A nanobody against a fish PDZ domain

The target comes from a PDZ domain-containing protein of the Clupeocephala, a group of bony fishes. The site lies between a strand and a helix, bordered by loops and a second strand.

Target sequence: DRCKLHNVALSGGAPWGFTLRGGLEHGEPLIITKVEEGSKAAAVRLQAGDELVTINEVPLNGYRQEAICLVKGSHKTLTLEVKR

Starting nanobody: DVQLVESGGGLVQPGGSLRLSCAASGFTISYYDMGWFRQAPGKEREFIGAIDDGGRFTWYAYSEKGRFTISRDNSKNTLYLQMNSLRPEDTAVYYCAATRDWPDSGKNYDYWGQGTLVTVSS

Co-folded model of the target and the binder:
Amino acid sequence: DRCKLHNVALSGGAPWGFTLRGGLEHGEPLIITKVEEGSKAAAVRLQAGDELVTINEVPLNGYRQEAICLVKGSHKTLTLEVKR
Amino acid sequence: DVQLVESGGGLVQPGGSLRLSCAASGFTISYYDMGWFRQAPGKEREFIGAIDDGGRFTWYAYSEKGRFTISRDNSKNTLYLQMNSLRPEDTAVYYCAATRDWPDSGKNYDYWGQGTLVTVSS
Repeated sequence: DRCKLHNVALSGGAPWGFTLRGGLEHGEPLIITKVEEGSKAAAVRLQAGDELVTINEVPLNGYRQEAICLVKGSHKTLTLEVKR
Repeated sequence: DVQLVESGGGLVQPGGSLRLSCAASGFTISYYDMGWFRQAPGKEREFIGAIDDGGRFTWYAYSEKGRFTISRDNSKNTLYLQMNSLRPEDTAVYYCAATRDWPDSGKNYDYWGQGTLVTVSS
């Protein structure tokens, strides 16, 4: 009920500076769990607790493996849509 | 009470094979990505490879192409590293590591073992 979608765009290539937990493999939402200080993710104000819903304009199916594949395929830019 | 214990290290001749094990206690590895690292004397710790929590995907450092195989047996709470065609350059302390949170950088694992020494020498 206070779910807000936020879009962030990261540039400069990996590493982006975040970690993921969960996914349908575990019956859980996909959650950003850490954002490293000084990282590209921190610069765009990605936050621990954010739920990933879209990567590179691809709505996620909920499986962590899909999200990992999309992040690894992002060489120059990475766009994320998260629920906060 | 979380512990990873590597075993199976020892002295082996060049060209030989060795299988390392990493037994976990205090947690179930089925929820964790697992990785193998090594550190040779005087060098920085180096990533060997990793396997996802379900055993579906493996990643290997390019330099280890084709000689090493990572597997896991979640029912035994154990991670394995099969090493073939061993060379003196493979002499190192080998570490297993576990993380629940997939790090896009590939280097910040949550739990680490104490290591097992592998010596490859004639």

All structures and changes in binding here come from computation, not measurement. Numbering runs sequentially along each chain, without an antibody scheme.

Initially, the binder's CDR3 loop lies along target residues Phe18 to Arg21, while CDR1 and CDR2 meet the helix, from Arg64 to Lys72. Every replacement is made in the binder, and each variant is built on and compared with the working design, the best so far.

1. Can a variant with aspartate 53 to leucine and tryptophan 102 to glutamate out-bind the starting nanobody? Prediction: No, it falls short. Asp53 ordinarily forms a salt bridge with target Arg64 and a hydrogen bond with His26, while Trp102 rests against target Leu20, Ile68, Val71 and Lys72. The variant cannot be placed reliably. Either losing the charge pair or putting charge into a largely nonpolar pocket could be responsible.

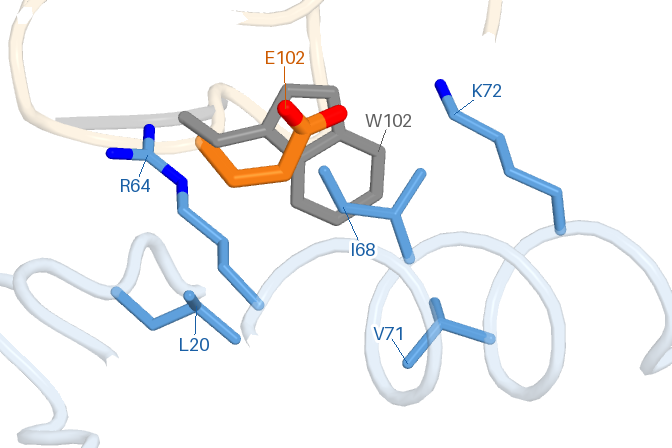
Tryptophan 102 (gray) to glutamate (orange), with target Leu20, Ile68, Val71 and Lys72 in blue. Each close-up shows one of several predicted models, with close polar atoms joined by dashes; some don't hold up in repeat predictions, and the text doesn't count them.

2. Would tryptophan 102 to phenylalanine give a firmer hold on the target? Prediction: No, a weaker one. Besides occupying the pocket, Trp102 makes a backbone-to-backbone hydrogen bond with target Leu20. No dependable arrangement emerges with phenylalanine, so an aromatic ring alone seems insufficient.

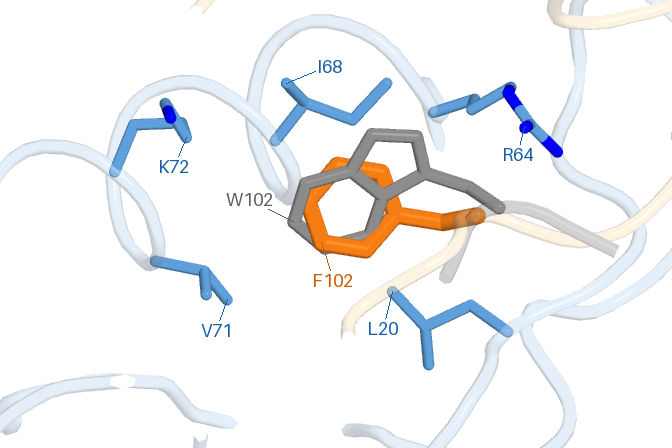
Tryptophan 102 to phenylalanine, beside target Leu20, Ile68 and Val71.

3. Is tryptophan 102 to leucine a good or bad idea? Prediction: Bad; binding drops. The variant's position on the target is uncertain. Leucine is nonpolar, but its short, branched side chain may not reach the surfaces tryptophan covers.

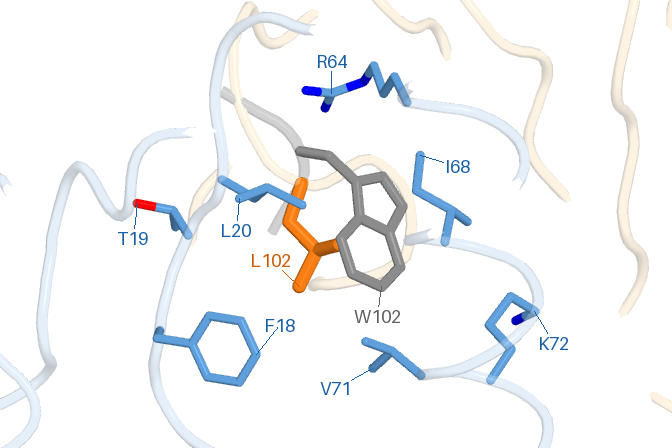
Tryptophan 102 to leucine, beside target Phe18, Leu20 and Ile68.

4. In which direction does arginine 100 to leucine push binding? Prediction: Downward. Arg100 sits near target Arg21, so removing a positive charge might seem helpful. Yet no convincing complex results, and the contacts do not explain why.

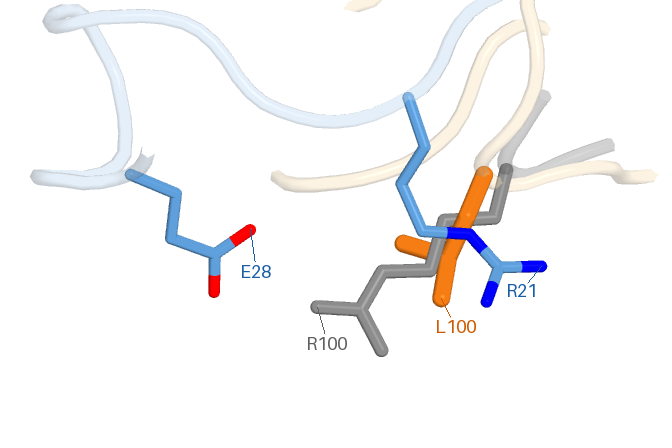
Arginine 100 to leucine, with target Arg21 and Glu28.

5. What about asparagine 108 to aspartate: is it worth making? Prediction: Probably, as binding improves. A hydrogen bond to target Glu36 gives way to neighboring negative charges, which would normally repel, so this contact does not account for the gain. Asp108 enters the working design.

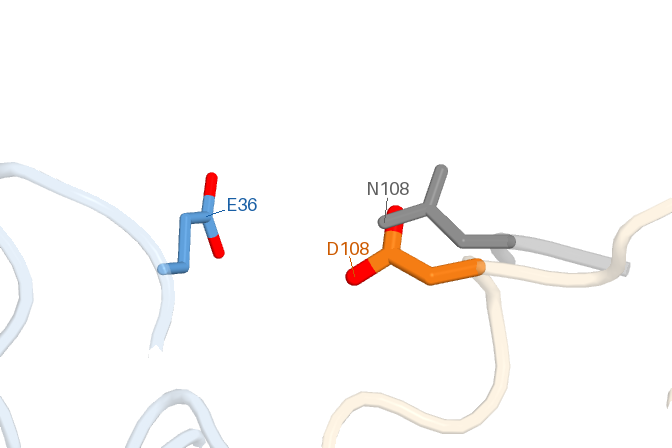
Asparagine 108 to aspartate, with target Glu36.

6. With Asp108 in place, is tryptophan 102 to phenylalanine worth pursuing? Prediction: No, it binds worse. Tryptophan's fit between target Leu20 and the helix again gives way to an uncertain placement.

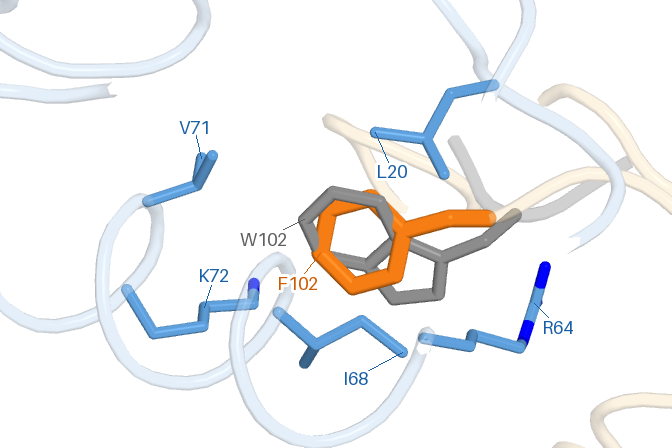
Tryptophan 102 to phenylalanine, with target Leu20, Val71 and Lys72.

7. Can arginine 56 to histidine beat the working design? Prediction: No, it ties. Arginine only grazes target Glu25 and histidine only grazes Gln65, which may explain the indifference, although binder Trp59 also loses its packing against target Ile68. Arg56 stays.

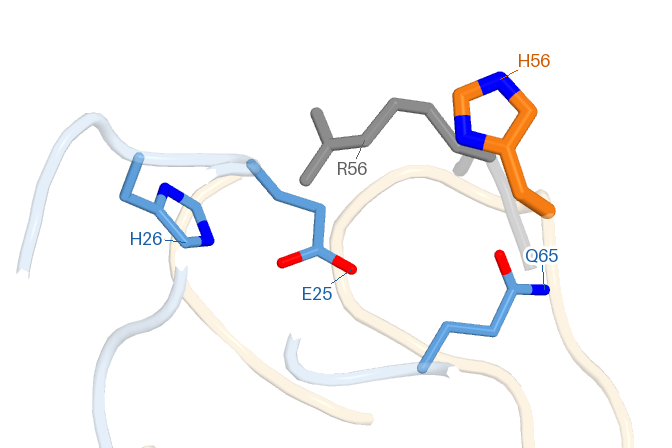
Arginine 56 to histidine, with target Glu25, His26 and Gln65.

8. Would proline 103 to leucine make the binder hold more firmly? Prediction: No, far less firmly. Pro103 merely brushes target Phe18 and Thr19, yet the variant has no trustworthy bound structure. Proline restricts the backbone, so its value may lie in shaping CDR3.

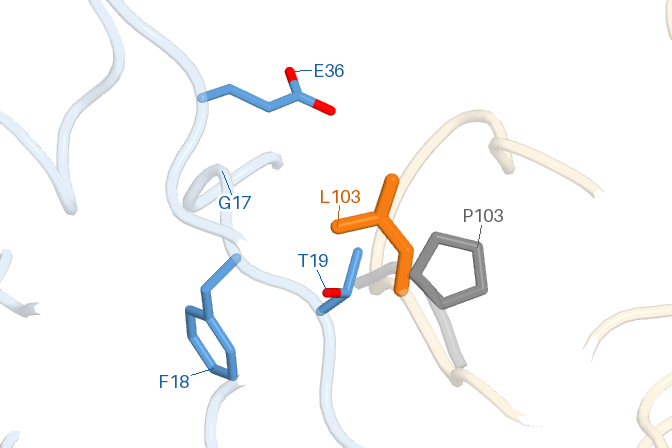
Proline 103 to leucine, with target Gly17, Phe18 and Thr19.

9. Proline 103 to histidine: good idea or bad? Prediction: Bad; affinity falls. Histidine does settle against target Thr19, but binder Asp104 loses its hydrogen bonds to the backbone of target Phe18, again suggesting that proline positions its neighbors.

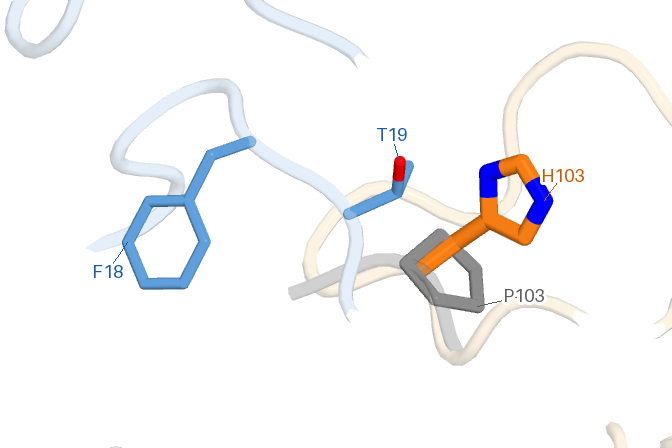
Proline 103 to histidine, with target Phe18 and Thr19.

10. Which way do tyrosine 31 to isoleucine and tryptophan 102 to methionine move binding? Prediction: Upward. Methionine keeps tryptophan's pocket contacts and backbone bond, perhaps because its flexible chain adapts to the space. Ile31 lightly touches target His26, where tyrosine had no lasting contact. Binder Phe57 shifts from target Gln65 to Ile68 and Cys69, binder Arg56 leans on Gln65, and binder Asp104 loses its bonds to target Phe18. Both replacements carry forward, though neither can be credited alone.

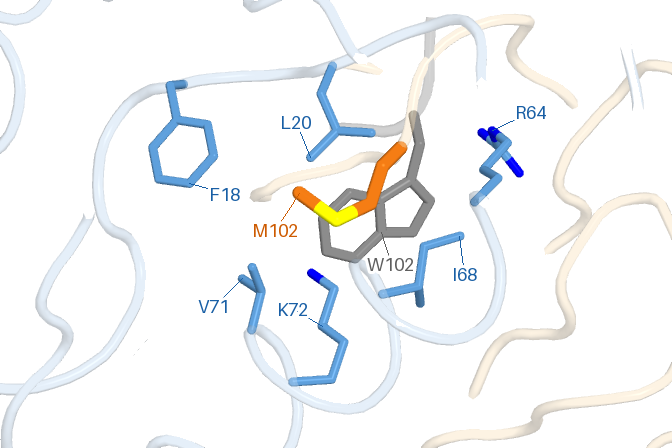
Tryptophan 102 to methionine, with target Leu20, Ile68, Val71 and Lys72.

11. Are aspartate 53 to glycine and arginine 56 to lysine worth making? Prediction: Probably not; binding falls sharply. Glycine cannot reproduce Asp53's links to target His26 and Arg64, and lysine may not preserve Arg56's hydrogen bond and packing with target Gln65. With no reliable structure, either remains suspect.

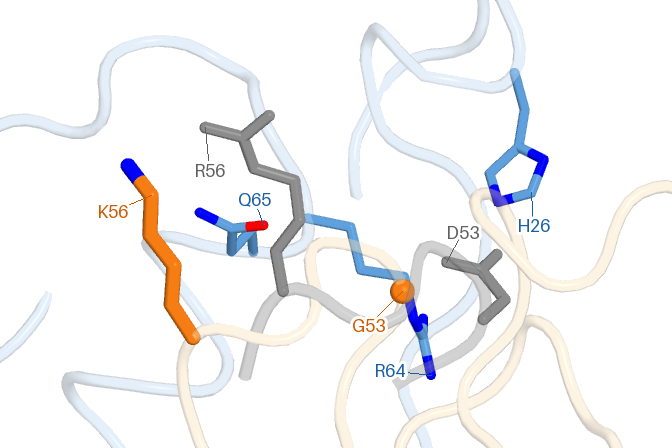
Aspartate 53 to glycine and arginine 56 to lysine, with target His26, Arg64 and Gln65.

12. Is a variant with arginine 56 to histidine and phenylalanine 57 to isoleucine worth pursuing? Prediction: Yes, it binds better. His56 stays against target Gln65 without the hydrogen bond. Ile57 keeps target Ile68 and Cys69 while trading Lys72 for Gln65. Histidine's earlier tie hints that isoleucine matters more, but the surrounding design differed. Both join the working design.

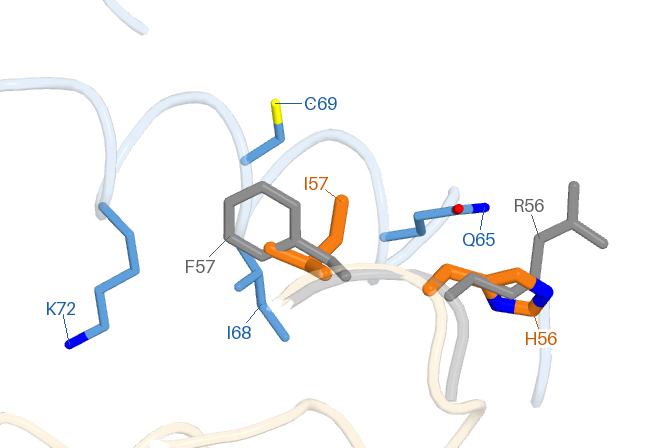
Arginine 56 to histidine and phenylalanine 57 to isoleucine, with target Gln65, Ile68 and Cys69.

13. Can methionine 102 to phenylalanine improve on the working design? Prediction: No, it falls far short. Phenylalanine touches the same pocket residues and keeps the bond to target Leu20, but binder Pro103 loses a backbone hydrogen bond to target Lys72. The rigid ring may displace the loop.

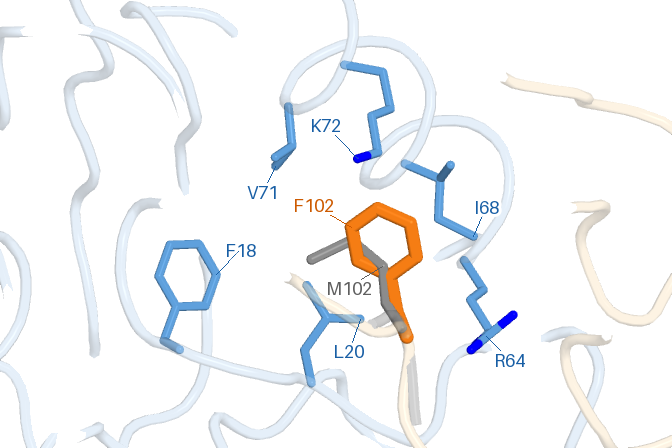
Methionine 102 to phenylalanine, with target Leu20, Ile68 and Lys72.

14. Would pairing aspartate 52 to serine with methionine 102 to phenylalanine tighten the hold? Prediction: No, it loosens greatly. Asp52 skims target Arg64, Gln65 and Ile68; serine skims only Ile68. The Pro103 bond to target Lys72 disappears again, and phenylalanine alone could account for the decline.

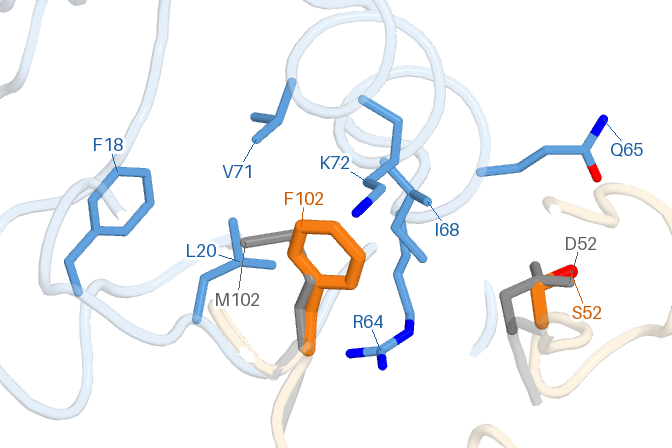
Aspartate 52 to serine and methionine 102 to phenylalanine, with target Leu20, Arg64 and Ile68.

15. Is methionine 102 to phenylalanine with proline 103 to isoleucine a good or bad idea? Prediction: Bad; binding weakens. The pocket contacts persist, but position 103 exchanges its bond to target Lys72 for packing against Thr19. Among other shifts, binder Asp104 loses contacts with target Trp16 and Gly17, and binder Lys107 loses its salt bridge to target Glu36, suggesting a wider disturbance of CDR3.

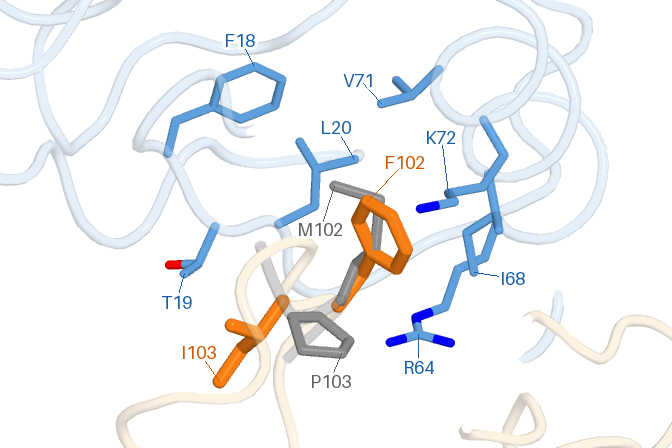
Methionine 102 to phenylalanine and proline 103 to isoleucine, with target Thr19, Leu20 and Lys72.

16. Where do arginine 100 to threonine and lysine 107 to tyrosine send binding? Prediction: Steeply downward. In the working design, Arg100's backbone bonds to target Arg64, and Lys107 pairs with target Glu36. The variant's placement is unresolved. Losing that salt bridge is a plausible cause, but position 100 has also been sensitive alone.

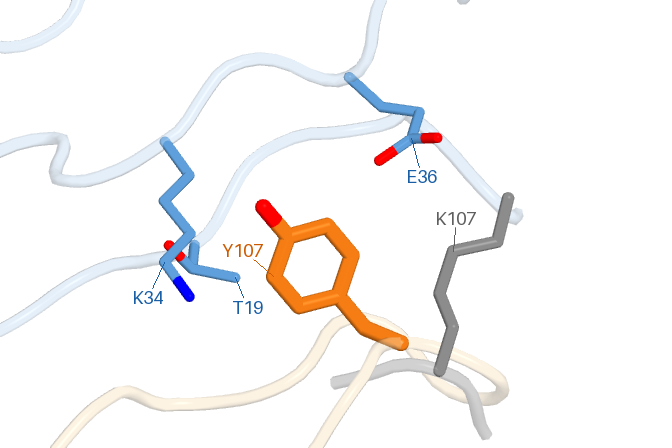
Lysine 107 to tyrosine, with target Thr19, Lys34 and Glu36.

17. Consider aspartate 108 to histidine: is it worth it? Prediction: Probably not; binding drops a long way. Asp108 by now rests on target Thr19 and forms a salt bridge with Lys34. Histidine touches both but lacks the negative charge, which appears to matter more than added packing.

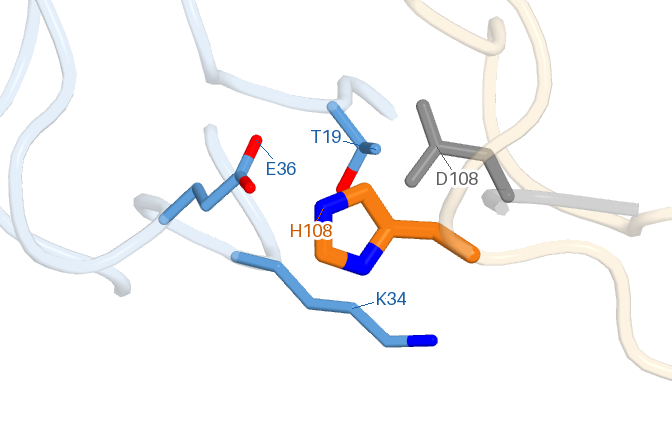
Aspartate 108 to histidine, with target Thr19, Lys34 and Glu36.

18. Is histidine 56 to aspartate with proline 103 to leucine worth pursuing? Prediction: No, it binds much worse. His56's contact with target Gln65 and Pro103's bond to target Lys72 give way to an ill-defined complex. Leucine 103 was damaging alone, so aspartate's share is unknown.

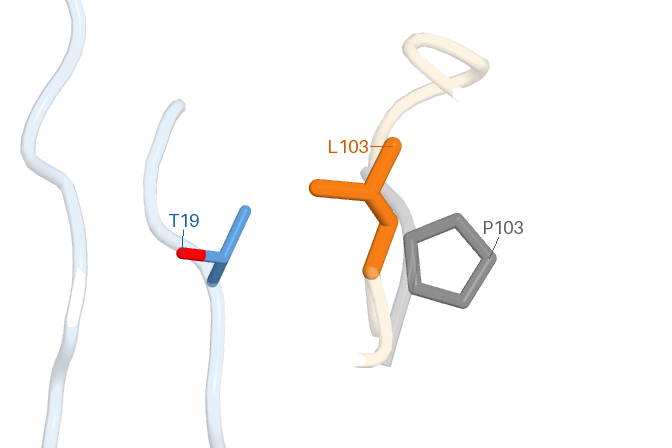
Proline 103 to leucine, with target Thr19.

19. Can a variant with tryptophan 59 to tyrosine out-bind the working design? Prediction: Yes, it can. The smaller ring leaves target Ile68 but stays against Lys72. Binder Asp101 gains packing with target Leu20, and binder Asp104 shifts its packing from target Trp16 to Gly17, so CDR3 may seat better. Tyr59 is kept.

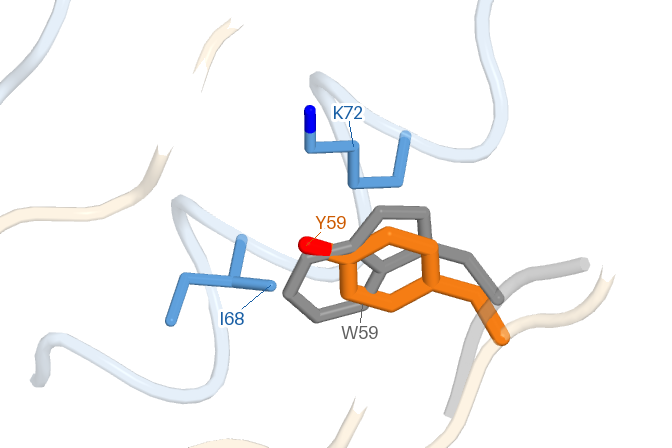
Tryptophan 59 to tyrosine, with target Ile68 and Lys72.

Variant 19 is the best design overall, carrying Ile31, His56, Ile57, Tyr59, Met102 and Asp108. It is predicted to bind far better than the starting nanobody, with a confidently modelled interface.

Final sequence: DVQLVESGGGLVQPGGSLRLSCAASGFTISIYDMGWFRQAPGKEREFIGAIDDGGHITYYAYSEKGRFTISRDNSKNTLYLQMNSLRPEDTAVYYCAATRDMPDSGKDYDYWGQGTLVTVSS

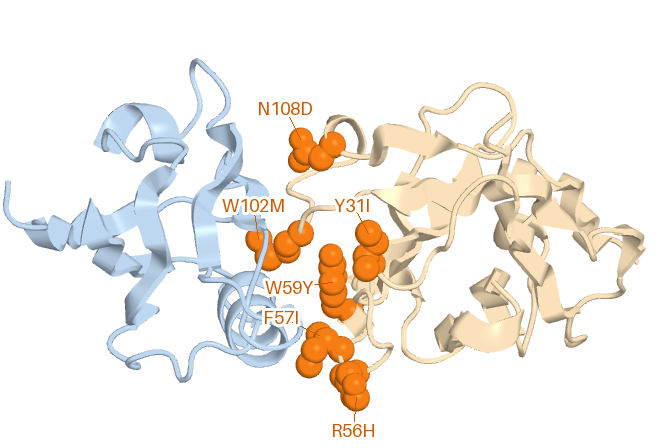
The final complex, with the target pale blue, the binder pale orange and side chains that differ from the start as orange spheres.

What, then, does this target want? At the center, the predictions favor a long, nonpolar side chain at binder position 102, among target Leu20, Ile68, Val71 and Lys72, with its backbone bonded to Leu20. Methionine and tryptophan both fare better than phenylalanine, and proline is preferred next door at 103. Along the target helix, they favor His56 together with nonpolar Ile57, and tyrosine at 59.

Around this core, the favored design pairs charges: binder Asp33 and Asp53 with target Arg64, binder Asp101 with target Arg21, binder Lys107 with target Glu36, and binder Asp108 with target Lys34. Binder Asp104 bonds to the target backbone at Trp16 and Gly17. Of these positions, only 108 is tested alone.

The predictions discourage phenylalanine or leucine at 102, replacing Pro103, giving up the salt bridges, and removing Arg100 merely because it sits near a like charge.